Client: The target is an HTH marR-type domain-containing protein, with this sequence: MLFRDATMSKNPDPCESLLLDNQLCFALHSTSLLMTKVYKPLLQAIGLTYPQYLAMMVLWEEDELTVSEISSRLLTDPGSMTPLLKRLEAEGLLSRTRSREDERVVVVKLTDAGRALQEKAKDVPQCILGASGMALEQLRKLQGDLIALRANLQTSI

The starting design is a 63-residue minibinder: SDAEELYNLLREEGISEEDILDLLAKYRVPEALAYYRFMMRQGFDANEVVDMIYLKGSEFAKQ

What does the site look like?

Consultant: It is mostly helical. The target offers hydrophobic side chains at Leu33, Pro51, Leu54, Pro83 and Leu84, along with basic ones such as Lys37, Lys40 and Arg87. The binder meets it mainly through helix 4, helix 3 and the loop between them. All structures and binding effects here are computed predictions, with nothing measured.

Client: Taking the starting design as the baseline, what does F44E do?

Consultant: Predicted affinity is lower, so Phe44 stays. From the binder's loop, its ring lies against the target's Thr36, Lys37 and Lys40. Glutamate keeps only a salt bridge to Lys40, which apparently cannot replace that broad contact.

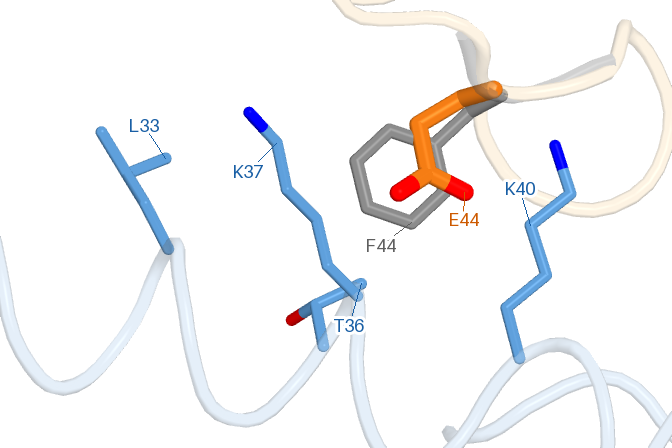
F44E beside target Leu33, Thr36, Lys37 and Lys40, with the old side chain gray, the new one orange and target residues blue. Dashes in these pictures mark polar contacts in a single prediction; the text counts only contacts that most of the models share.

Client: And M52L, in helix 4?

Consultant: It ranks lower and is dropped. Met52 reaches the target's Thr36 and Pro51, whereas leucine reaches only Pro51. Methionine's longer, flexible chain probably spans the gap better.

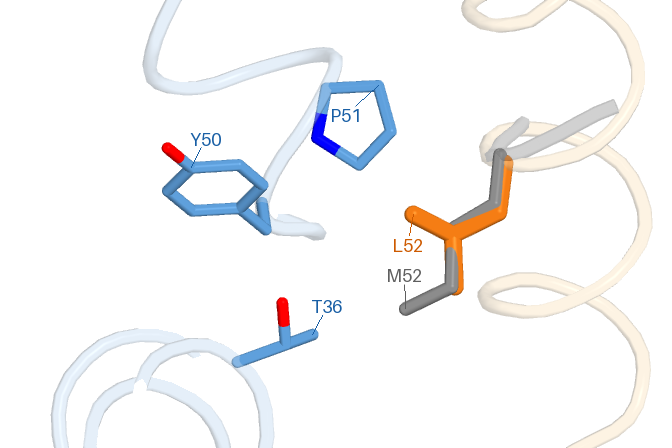
M52L with target Thr36, Tyr50 and Pro51.

Client: What about Y54W, in the same helix?

Consultant: Predicted affinity is higher, and this becomes the baseline. Tryptophan keeps tyrosine's contacts with the target's Pro83 and Leu84 and extends to Arg87, which also gains a hydrogen bond from the binder's Asn47 backbone. The larger ring plausibly covers this patch more fully.

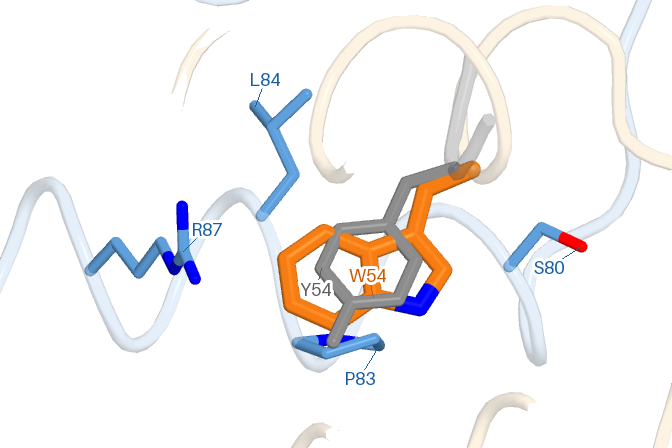
Y54W with target Ser80, Pro83, Leu84 and Arg87.

Client: How do D45N and N47W fare together?

Consultant: The pair ranks lower and is not kept. Binder loop position 45 only grazes the target's Lys40 and Gln44 either way. In helix 4, Asn47 hydrogen-bonds to target Arg87, while tryptophan merely leans on it, and the binder's Asp19 loses its salt bridge there. Weaker polar pairing may be responsible, though the two mutations cannot be separated.

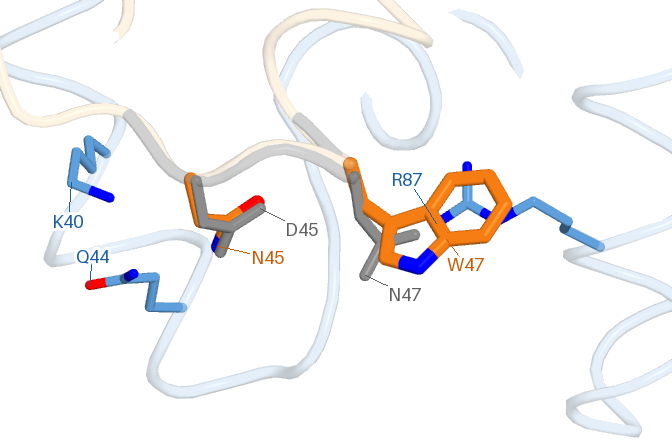
D45N and N47W with target Lys40, Gln44 and Arg87.

Client: What happens with F38H plus V50I?

Consultant: Predicted affinity is lower, leaving the baseline unchanged. In helix 3, Phe38 rests on the target's Leu33, which the more polar histidine hardly reaches. In helix 4, isoleucine loses Val50's faint contact with target Arg87, and the binder's Asn47 loses its backbone bond to that arginine. Either mutation could contribute.

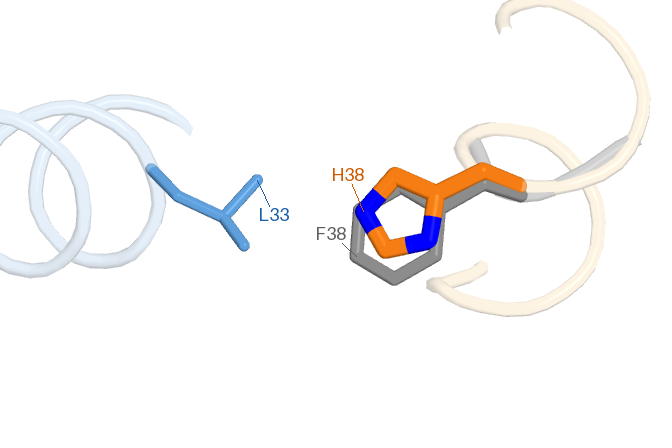
F38H with target Leu33.

Client: And L55S, in helix 4?

Consultant: It ranks far lower, so Leu55 is retained. Serine preserves the backbone hydrogen bond to the target's Thr76 and still meets Pro51, but no longer reaches target Leu54. A small polar side chain likely leaves this hydrophobic spot underfilled.

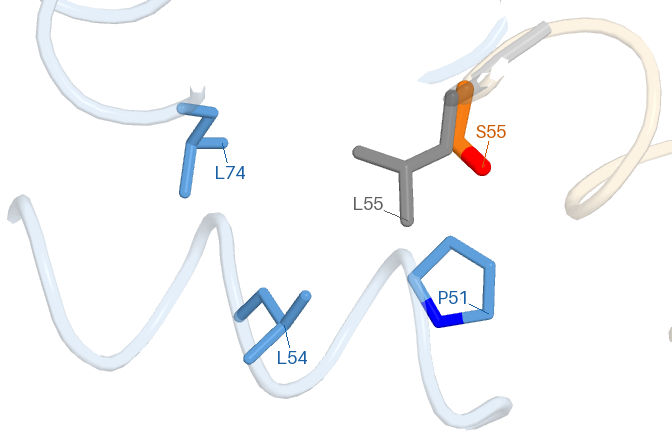
L55S with target Pro51, Leu54 and Leu74.

Client: What does V50I do alone?

Consultant: This too ranks lower and is set aside. Again position 50 loses its light touch on target Arg87, and the binder's Asn47 gives up its backbone bond, now lying against the arginine. The extra bulk may disturb that arrangement. The earlier pair's decline therefore need not come from F38H.

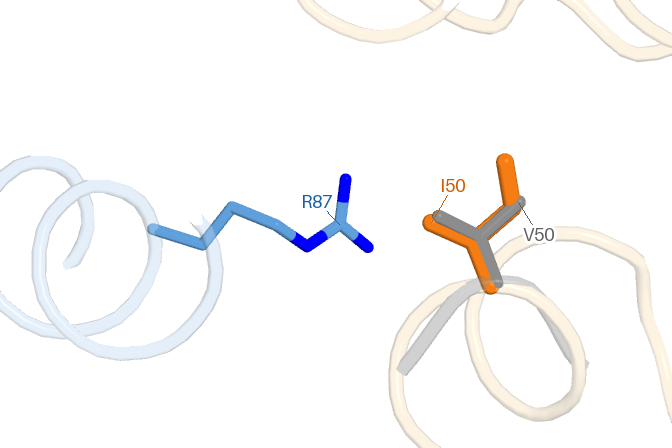
V50I with target Arg87.

Client: How about D19E, in helix 2?

Consultant: Predicted affinity is lower, and Asp19 stays. Both acids form a salt bridge with target Arg87. The binder's Lys26 gains one with target Asp77, while its Trp54 loses contact with Arg87. The longer acid may shift the arginine, but the contacts offer no clear explanation.

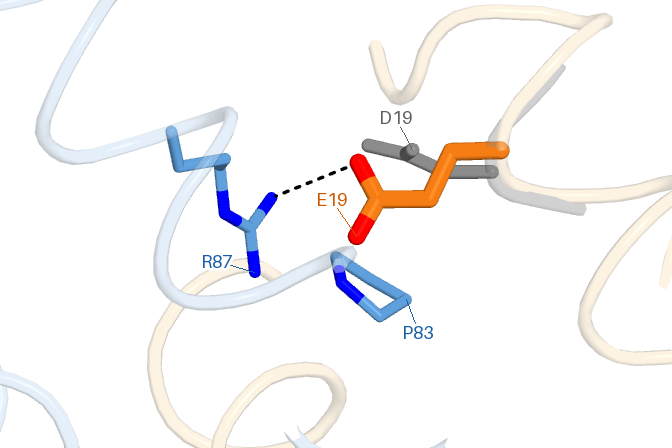
D19E with target Pro83 and Arg87.

Client: What comes of Q42R with E48K?

Consultant: The variant ranks far lower and is discarded. In the baseline, Gln42 in helix 3 hydrogen-bonds to target Lys37, and Glu48 in helix 4 forms a salt bridge with target Lys40. The variant cannot be placed reliably, so its contacts are unknown. Repulsion from putting positive charges opposite those lysines is a reasonable guess.

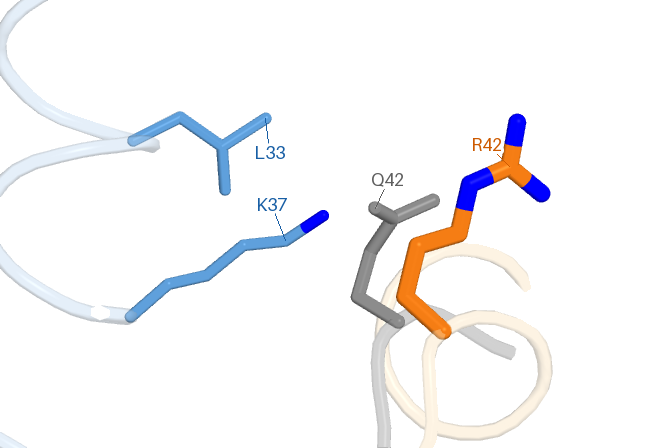
Q42R with target Leu33 and Lys37, the variant overlaid on the earlier design's pose.

Client: And Y27T, in the loop after helix 2?

Consultant: It ranks higher, giving a new baseline. Tyr27 hydrogen-bonds to target Ser80, whereas threonine makes no lasting contact. Elsewhere, the binder's Asp22 gains a salt bridge with target Lys86, and its Asp19 and Asp51 nestle against target Arg87 and Gln52, respectively. Binder contacts from Lys26 to Gly79 and from Trp54 to Arg87 disappear. The benefit seems indirect, perhaps because removing the ring lets helix 2 settle differently.

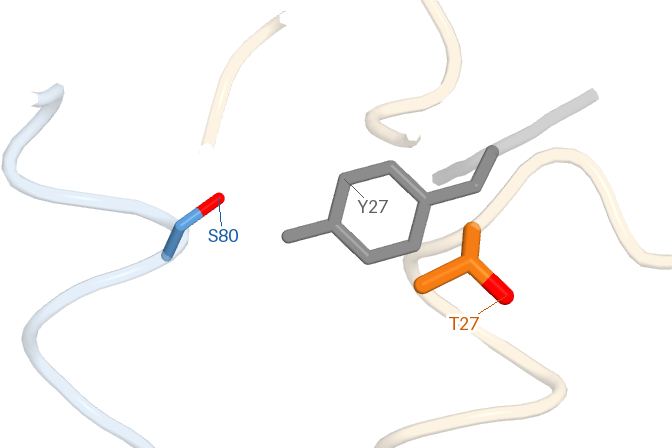
Y27T with target Ser80.

Client: What about Q42E together with E48D?

Consultant: Predicted affinity is higher, and both mutations join the baseline. Glu42 turns the hydrogen bond with target Lys37 into a salt bridge and lies along that lysine, giving up Leu33. The shorter Asp48 keeps the salt bridge to target Lys40 but loses close packing with it and Thr49. Acids facing both lysines make chemical sense, although neither mutation can be credited alone.

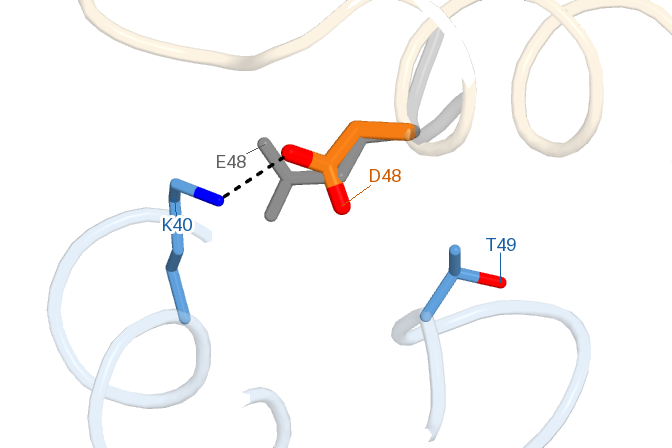
E48D with target Lys40 and Thr49.

Client: How does L55F do?

Consultant: It ranks lower, so leucine remains. Phenylalanine keeps the target's Pro51 and Leu54 and adds Leu74, but the backbone hydrogen bond to Thr76 goes, as does the salt bridge from binder Asp22 to target Lys86. Taken with the serine result, this suggests the spot needs a hydrophobic side chain of moderate size.

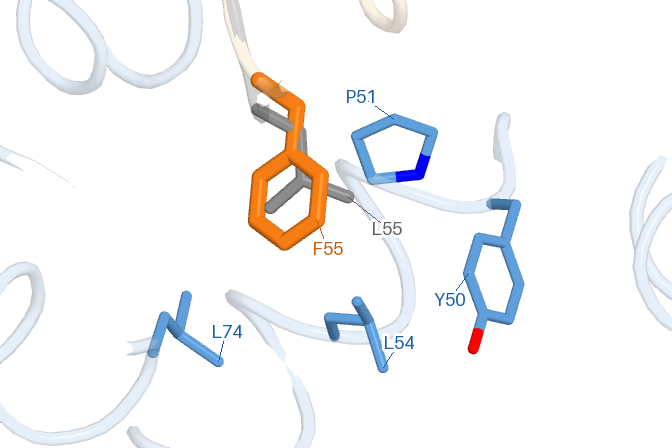
L55F with target Tyr50, Pro51, Leu54 and Leu74.

Client: And V50F?

Consultant: Predicted affinity is far lower, and the baseline stands. Val50 by now sits against target Arg87, and so does phenylalanine. Around it, the binder's Asp19 loses packing with Arg87 and replaces Asp22 as the partner of target Lys86, while binder Asp51 loses packing with Gln52. As with isoleucine, a larger side chain may crowd this polar network.

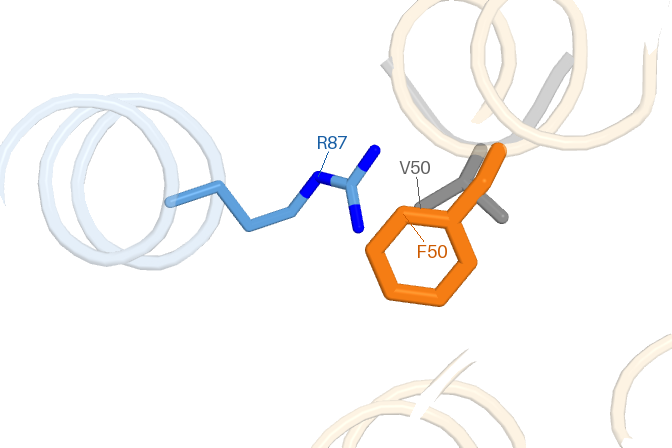
V50F with target Arg87.

Client: What does K26G do in helix 2?

Consultant: The ranking is essentially unchanged, and the mutation is not adopted. Lys26 only brushes the target's Gly79 and Pro83, and glycine makes no regular contact, so this side chain appears to contribute little.

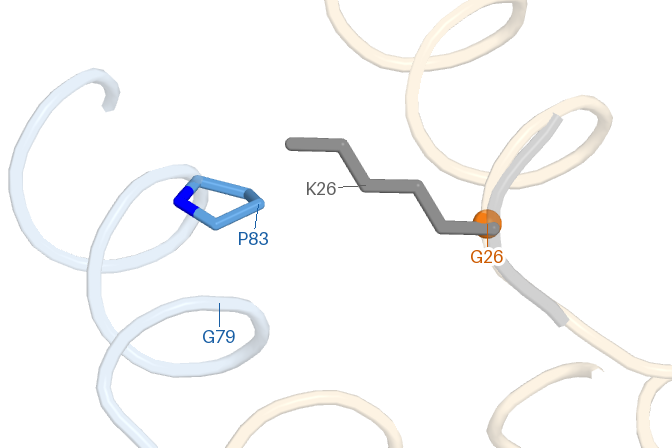
K26G with target Gly79 and Pro83.

Client: What about D19S combined with D48W?

Consultant: That combination ranks lower and is left out. Ser19 has a hydrogen bond to target Arg87 in place of a salt bridge. Trp48 spreads across the target's Thr36, Lys40, Leu43, Thr49 and Tyr50, but Lys40 loses its salt bridges to binder positions 48 and 45. The added surface seems not to repay the lost charge pairs, though each mutation's share is unknown.

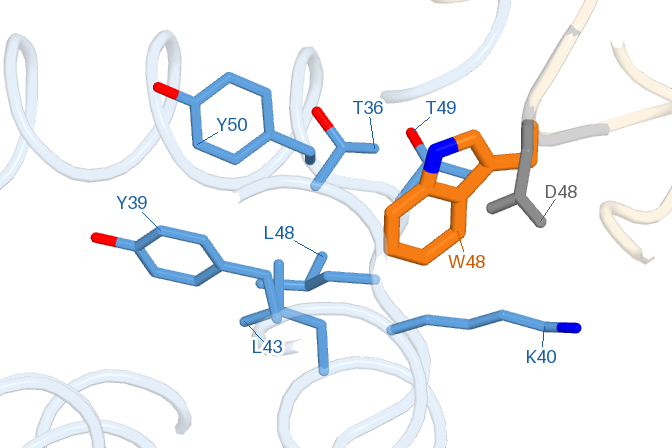
D48W with target Thr36, Tyr39, Lys40, Leu43, Leu48, Thr49 and Tyr50.

Client: And F38M, in helix 3?

Consultant: Predicted affinity is about the same, so Phe38 stays. In this baseline it only skims target Leu33. Methionine loses that touch while the binder's Met39 picks up Leu33, which suggests the ring matters little here.

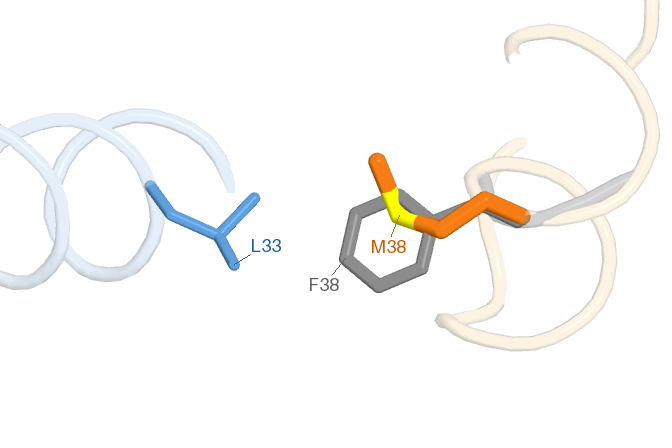
F38M with target Leu33.

Client: How do D19L and K56D fare?

Consultant: Together they rank far lower and are not carried forward. Leu19 still lies against target Arg87 but cannot form a salt bridge, and the binder's Glu18 and Asp22 lose theirs with target Lys86. In helix 4, Lys56 scarcely meets target Thr76, and aspartate makes no consistent contact. The lost charge pairs are a plausible cause, but K56D may contribute too.

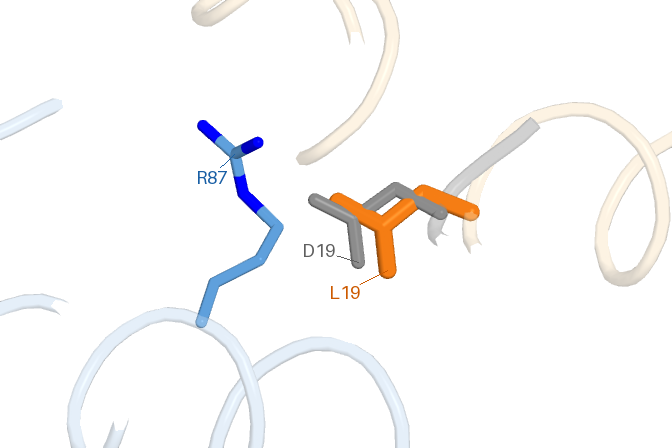
D19L with target Arg87.

Client: What happens with G43E and F44Q, in the loop before helix 4?

Consultant: Predicted affinity is lower, so the baseline holds. Glu43 makes a backbone hydrogen bond to target Lys40, which glycine only grazed. However, the binder's Gln44 just skims the target's Leu33, Thr36, Lys37 and Lys40, where phenylalanine sat snugly, and binder Asp45 and Asp48 lose their salt bridges to Lys40. This echoes F44E, although G43E could share responsibility.

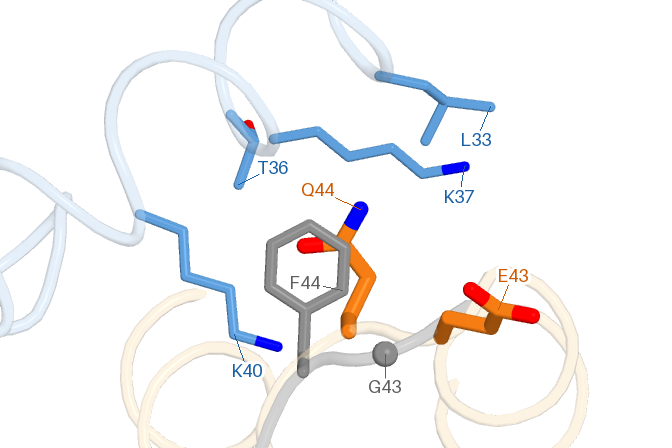
G43E and F44Q with target Leu33, Thr36, Lys37 and Lys40.

Client: Which design comes out best overall?

Consultant: The one carrying Y27T, Q42E, E48D and Y54W. It ranks far higher than the start, and its interface is predicted with confidence. Its sequence is: SDAEELYNLLREEGISEEDILDLLAKTRVPEALAYYRFMMREGFDANDVVDMIWLKGSEFAKQ

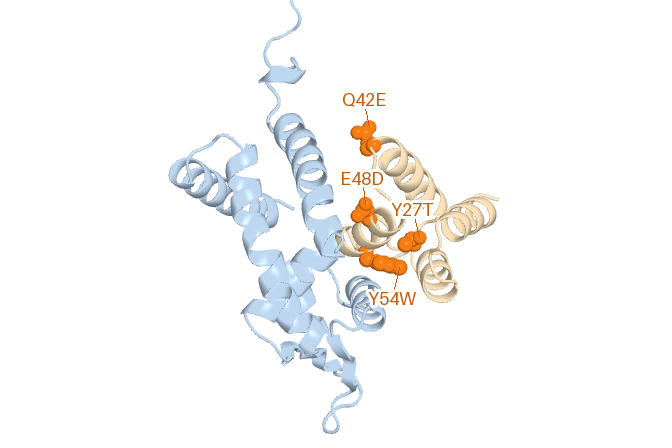
The whole final complex, with the target pale blue, the binder pale orange and side chains that differ from the start as orange spheres.

Client: So what does this target want from a binder?

Consultant: The predictions favor a well-fitted hydrophobic center with acids around it. On the binder, that means aromatic Phe44 against the target's Leu33, Thr36, Lys37 and Lys40, and large Trp54 over its Ser80, Pro83 and Leu84. Flexible Met52 and medium-sized Leu55 meet target Pro51, with Leu55 also reaching Leu54 and bonding through its backbone to Thr76.

Among the binder's acids, Glu42 pairs with target Lys37, Asp45 and Asp48 with Lys40, Glu18 and Asp22 with Lys86, and Asp19 and Asp51 with Arg87. Binder Asp51 also hydrogen-bonds to target Thr49 and Gln52, though no round tests it. Beside Arg87, the predictions favor the binder's polar Asn47 and small Val50. They prefer threonine to tyrosine at binder position 27, while 26 and 38 look more tolerant.

They disfavor positive charges facing the target's lysines, polar replacements for binder Phe44 or Leu55, extra bulk at 50 or 55, and changes to Asp19, even to glutamate. Some of that evidence comes from paired mutations, and whether any of these designs really binds remains unknown.